# Substitutions in a minibinder against a Haemonchus SCP domain

The target is an SCP domain-containing protein from Haemonchus.

Target sequence: MLFAFIALTFFQACIAAQGSERPLPKESKDTFETLNMLYSDNLAWSDEWAKKALQWLKKPELVQADMIINGTKSFPKDDAKLLWQKLLEIFESRFEESVDAIEQLPAGTIYGCNGITTELGKEDVISTVCLYKRP

Starting binder sequence: MRRRRLTKRERKEARLKRLKAFFANLMRRLMRNVEEEGLTEEEIEEIEAFISPVFRRQLAAIQ

All structures and outcomes here are computed predictions about the binding interface, not measurements.

## The two binder helices

Does the F55K variant bind the target less well than the starting design?

Prediction: Yes, far less well. Binder Phe55, on helix 2, has no lasting target contact, yet with lysine there the binder finds no reliable placement. The contacts don't explain this; the ring may support the binder's own fold.

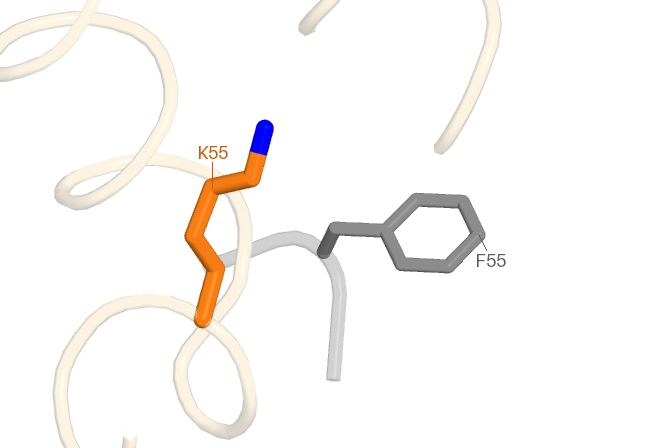
F55K laid onto the earlier pose, with the old side chain gray and the new one orange; target residues, otherwise blue, are too distant to appear. Throughout, dashed lines are the polar contacts of just the one model drawn; the text counts only contacts that most of the models share.

Would R18Q, F22V and Q58P together make the binder better?

Prediction: Probably not; it looks far worse, and its position on the target becomes uncertain. In the starting design, binder Arg18 forms salt bridges with target Asp41 and Glu103, binder Phe22 rests on target Thr34, Leu38 and Leu88, and binder Gln58 hydrogen-bonds to target Tyr39, Glu92 and Glu96. The lost charge, the lost ring and a proline within a helix could each contribute.

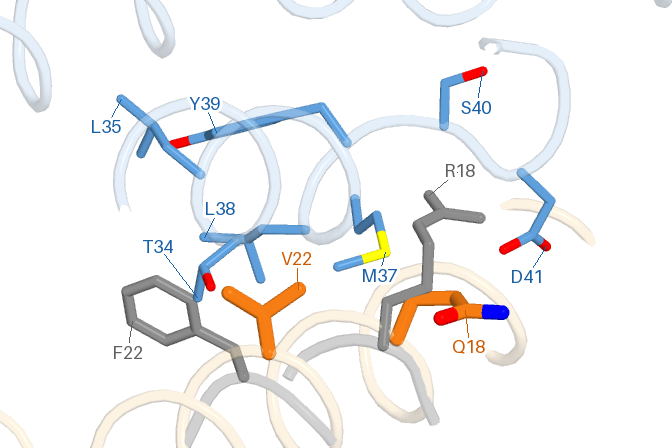
R18Q and F22V laid onto the earlier pose, near target Thr34, Leu38, Tyr39 and Asp41.

## Around target Thr34 and Trp84

Does R29W with N33D confer improved recognition of the target?

Prediction: Yes, recognition improves, and this becomes the running best. On binder helix 1, Trp29 keeps arginine's contacts with target Asp30 and Trp84, adds Thr31 and Thr34, and hydrogen-bonds to Asp30. Binder Asp33, like asparagine, touches target Leu82 and hydrogen-bonds to Trp84. The salt bridge to target Asp30 passes from binder Arg32 to Arg28. Broader packing may explain the gain, but neither substitution is tested alone.

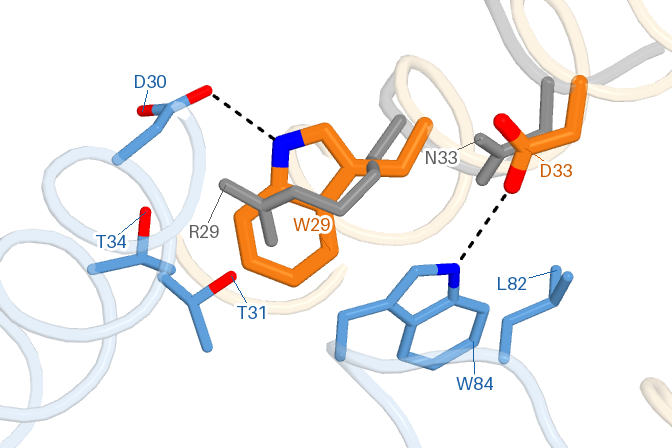
R29W and N33D beside target Asp30, Thr31, Thr34, Leu82 and Trp84.

Does the W29F variant outperform the running best at binding?

Prediction: Yes, it outperforms, and Phe29 is carried forward. The smaller ring covers the same target residues without the hydrogen bond to Asp30, so fit seems to matter more than that bond. Binder Arg18 and Arg32 regain salt bridges to target Glu103 and Asp30, respectively, while binder Asn25 loses a hydrogen bond to target Thr34.

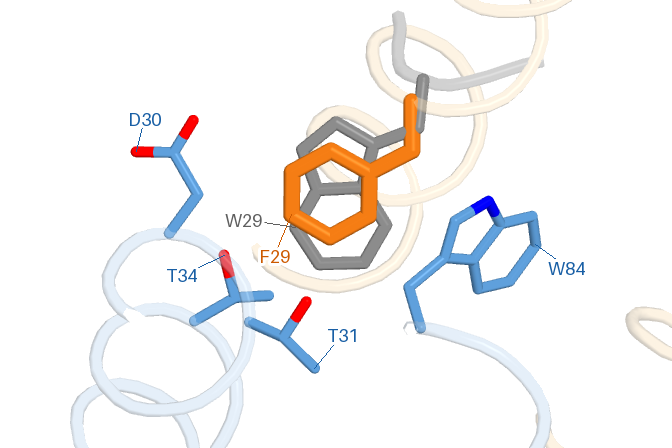
W29F among target Asp30, Thr31, Thr34 and Trp84.

Does the variant with I47S and V54Y bind less well than the running best?

Prediction: Yes, far less well, with no dependable bound arrangement. On helix 2, binder Ile47 lies against target Trp84, and binder Val54 only grazes target Glu92. Small, polar serine may give up hydrophobic packing, or tyrosine may crowd its surroundings.

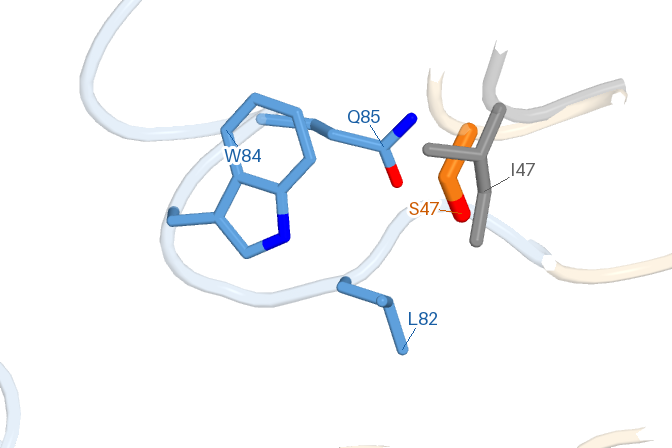
I47S near target Leu82, Trp84 and Gln85.

Would N25I make the binder better?

Prediction: Probably not; it looks far worse. Binder residue 25, on helix 1, touches target Thr34 either way, while binder Arg18 loses its salt bridge to target Glu103. These modest changes hardly explain so large a drop; the site may prefer asparagine's polar amide to a branched hydrocarbon.

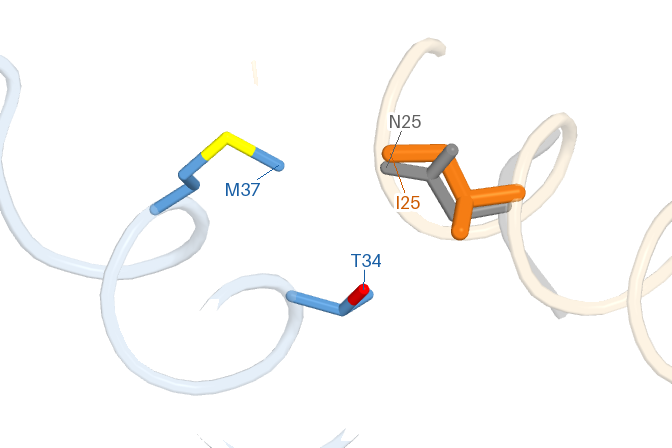
N25I beside target Thr34 and Met37.

## The aromatic face of binder helix 1

Do R18W, F22Q and F29K confer improved recognition of the target?

Prediction: No, recognition worsens sharply, and no convincing complex forms. The binder gives up the Arg18 charge that pairs with target Asp41 and Glu103, along with the rings that cover target Leu38 and Trp84. The share of each loss cannot be separated.

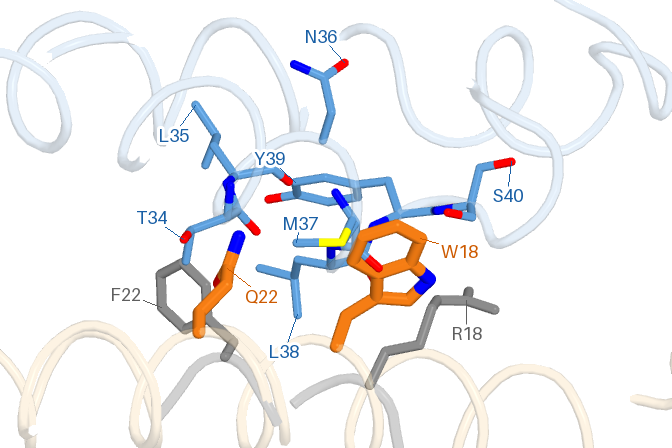
R18W and F22Q laid onto the earlier pose, near target Thr34, Leu35, Leu38 and Tyr39.

Does the variant with R11K and F29I outperform the running best?

Prediction: No, it underperforms. Binder Ile29 still meets target Asp30 and Trp84 but no longer reaches Thr31 or Thr34, and binder Lys11 loses arginine's faint contact with target Glu103. Binder Leu26 now meets target Thr34, while binder Gln58 loses its hydrogen bond to target Tyr39. Reduced coverage at position 29 is one plausible cause.

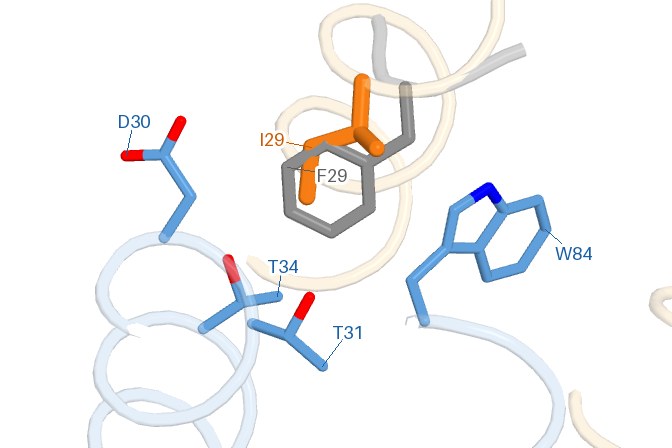
F29I with target Asp30, Thr31, Thr34 and Trp84.

Does the F29A variant bind the target less well than the running best?

Prediction: Yes, far less well, and the binder has no clear position. Alanine removes the ring spanning target Asp30, Thr31, Thr34 and Trp84. With nothing else changed, this suggests that binder Phe29 is an anchor.

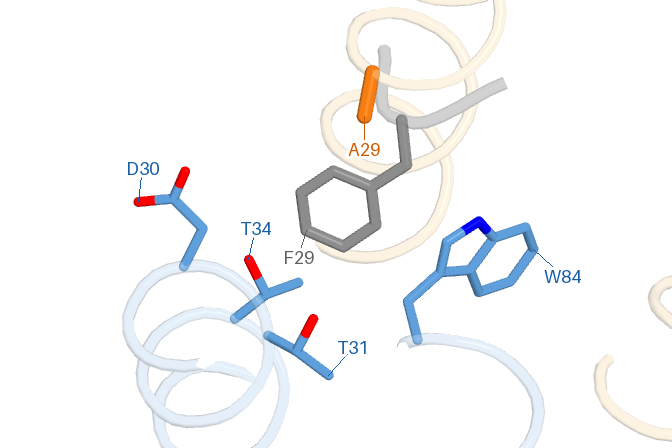
F29A facing target Asp30, Thr31, Thr34 and Trp84.

Would F22Y with N25T make the binder better?

Prediction: Probably not; it looks much worse. Binder Tyr22 keeps target Thr34 and Leu38 but loses Leu35 and Leu88, while binder Thr25 still touches target Thr34. A hydroxyl may be unwelcome among leucines. Threonine could also be responsible, since, like isoleucine, it branches close to the backbone.

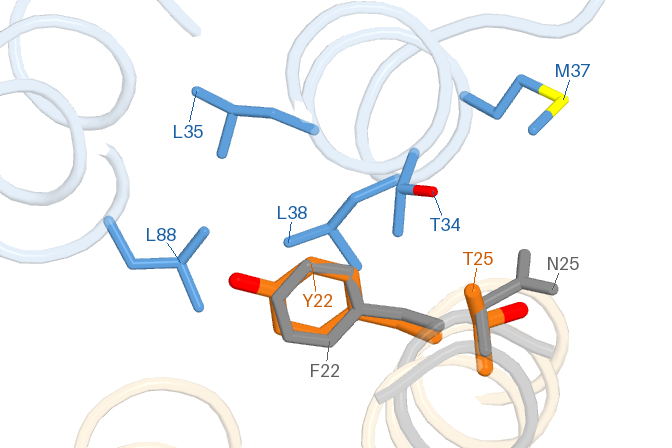
F22Y and N25T near target Thr34, Leu35, Leu38 and Leu88.

## The target's acidic patches and their neighbours

Does V54F confer improved recognition of the target?

Prediction: No, recognition worsens. Where valine only brushes target Glu92, binder Phe54 presses against both it and Leu88, and binder Arg57 also settles against that glutamate. However, binder Phe50 loses target Trp84, and binder Gln58 loses target Leu38 and its hydrogen bond to Glu92. The added bulk seems to displace its neighbours.

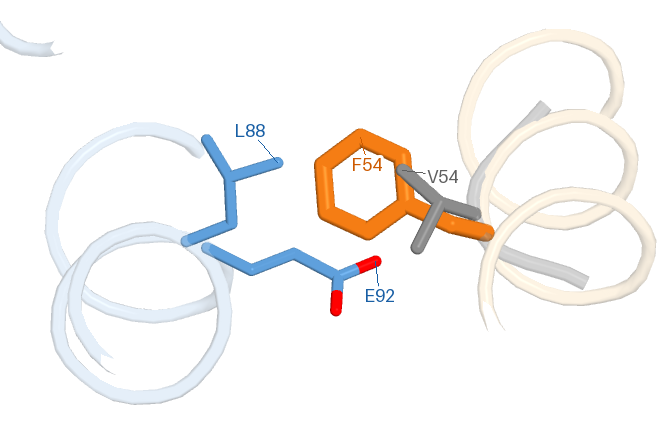
V54F beside target Leu88 and Glu92.

Does the variant with K17R, D33N and S52E outperform the running best?

Prediction: Yes, it outperforms, and all three substitutions are kept. Binder Arg17, on helix 1, forms a salt bridge with target Asp41, where lysine had no stable contact. The restored binder Asn33 meets target Leu82 and Trp84 just as aspartate did, and binder position 52 makes no persistent contact either way. The new bridge is a plausible but unisolated cause.

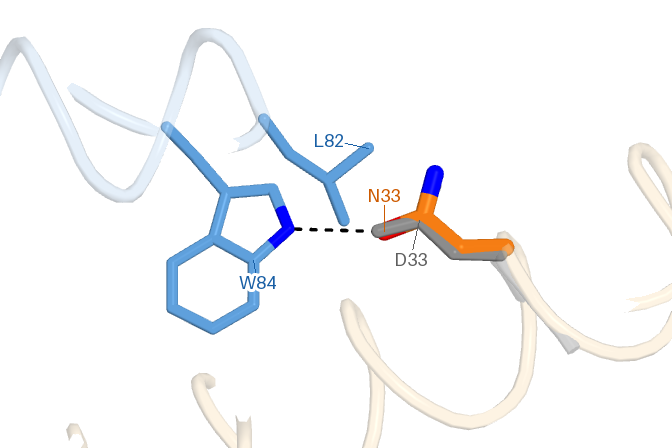
D33N beside target Leu82 and Trp84.

Does the variant with N25I and A61K bind less well than the running best?

Prediction: Yes, far less well, with no trustworthy placement. In the running best, binder Asn25 sits against target Thr34, and binder Ala61, on helix 2, just reaches target Glu96. Lysine could in principle pair with that acid, but it does not rescue a design carrying N25I.

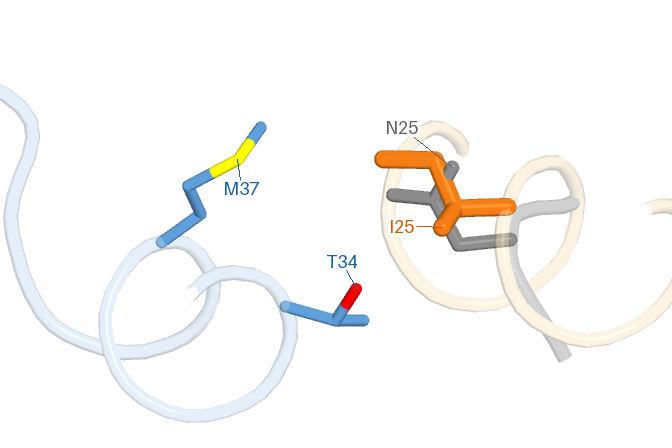
N25I near target Thr34 and Met37.

Would V54F with Q58R make the binder better?

Prediction: Probably not; it looks about unchanged, so the running best stays. Binder Phe54 again meets target Leu88 and Glu92. Binder Arg58 trades glutamine's hydrogen bonds and its contact with target Leu38 for salt bridges to target Glu92 and Glu96. Meanwhile, binder Arg11 and Arg15 lose their bridges to target Glu103 and Glu96, respectively. Q58R may offset the cost of V54F, though V54F alone was tried in an earlier design.

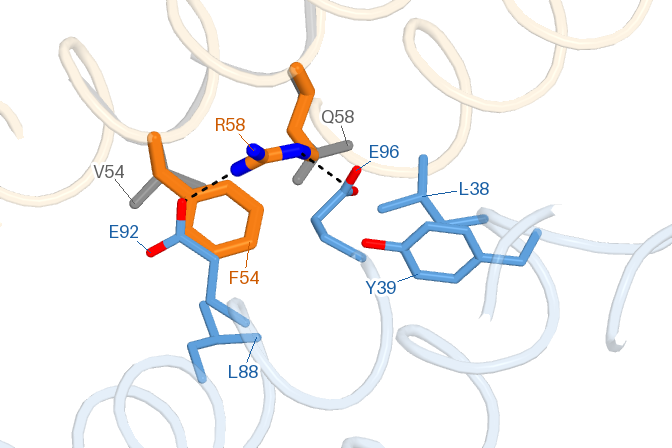
Q58R and V54F with target Leu38, Tyr39, Leu88, Glu92 and Glu96.

## Along the target's helices

Does N25I alone confer improved recognition on the current running best?

Prediction: No, recognition worsens greatly. Replacing binder Asn25, which lies against target Thr34, now leaves the complex without a reliable arrangement. N25I is therefore enough to cause a large drop without A61K.

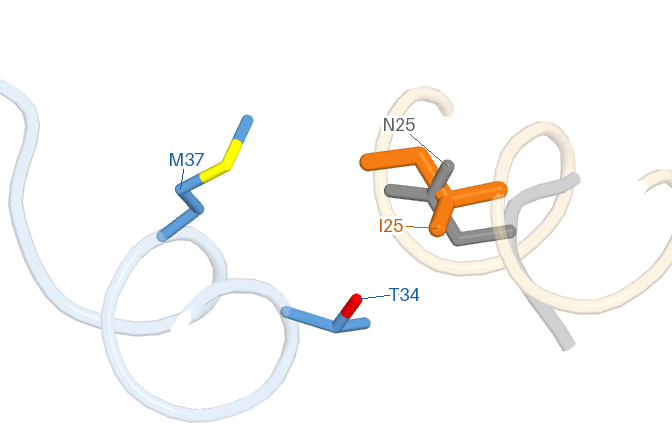
N25I facing target Thr34 and Met37.

Does the F29Y variant outperform the running best at binding?

Prediction: No, it underperforms by a wide margin, and its placement is uncertain. Tyrosine adds only a hydroxyl to the binder ring lying against target Asp30, Thr31, Thr34 and Trp84. Since arginine and tryptophan both fit here, the trouble may be where that hydroxyl points, more than size or polarity as such.

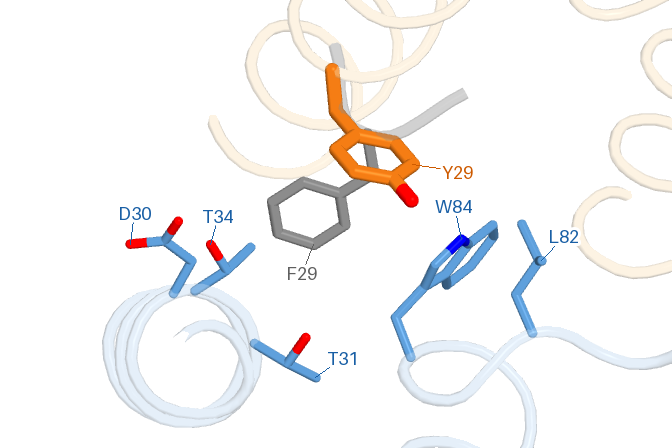
F29Y among target Asp30, Thr31, Thr34, Leu82 and Trp84.

Does the F50D variant bind the target less well than the running best?

Prediction: Yes, less well. Binder Phe50, on helix 2, lies across target Lys81, Gln85, Leu88 and Glu89, whereas aspartate only hydrogen-bonds to Gln85. Binder Leu26 also loses target Leu88. The polar bond apparently cannot replace the ring's broad packing.

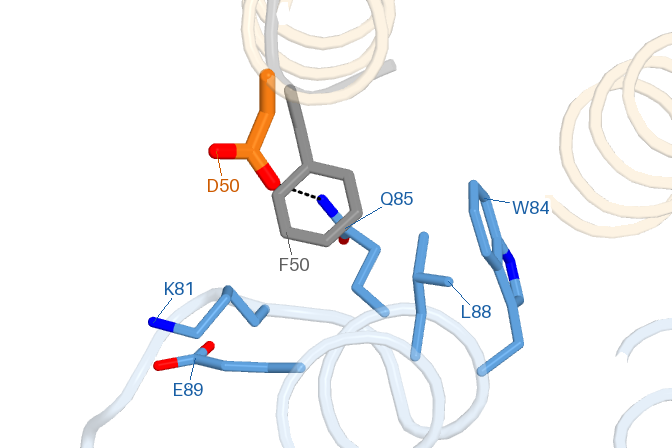
F50D near target Lys81, Trp84, Gln85, Leu88 and Glu89.

## The whole interface

The best design carries K17R, R29F and S52E, and is predicted to bind far better than the starting design, with a confidently modelled interface.

Final binder sequence: MRRRRLTKRERKEARLRRLKAFFANLMRFLMRNVEEEGLTEEEIEEIEAFIEPVFRRQLAAIQ

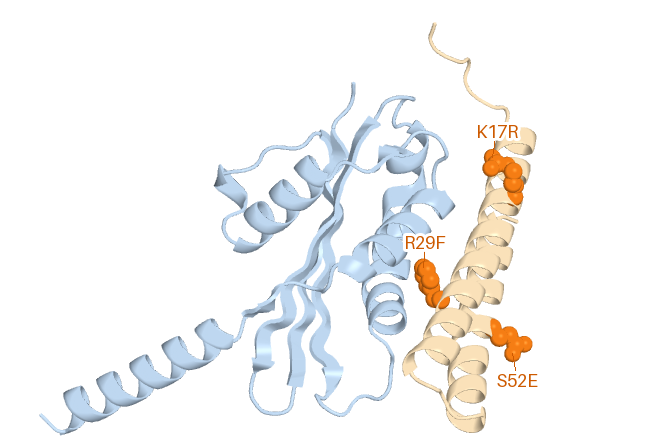
The final complex, with the target pale blue, the binder pale orange and side chains that differ from the start as orange spheres.

The predictions favor a hydrophobic centre: binder Phe29 against target Thr31, Thr34 and Trp84, binder Phe50 across target Gln85 and Leu88, and binder Phe22 among target Leu35, Leu38 and Leu88. Binder Leu26, Ile47 and Ile51 surround target Trp84. The evidence is most direct for binder positions 29 and 50, which were changed singly.

Around that centre, they favor amides at binder Asn25, Asn33 and Gln58, although Asp33 and Arg58 appear tolerable in combination with other substitutions. They also favor arginines facing acids: binder Arg17 and Arg18 pair with target Asp41, binder Arg28 and Arg32 with target Asp30, and binder Arg11, Arg15 and Arg57 with target Glu103, Glu96 and Glu92, respectively.

In the binder, the predictions disfavor alanine or tyrosine at 29, isoleucine at 25, aspartate at 50 and phenylalanine on its own at 54. They also disfavor lysine at 55, even though the phenylalanine it replaces makes no lasting contact with the target.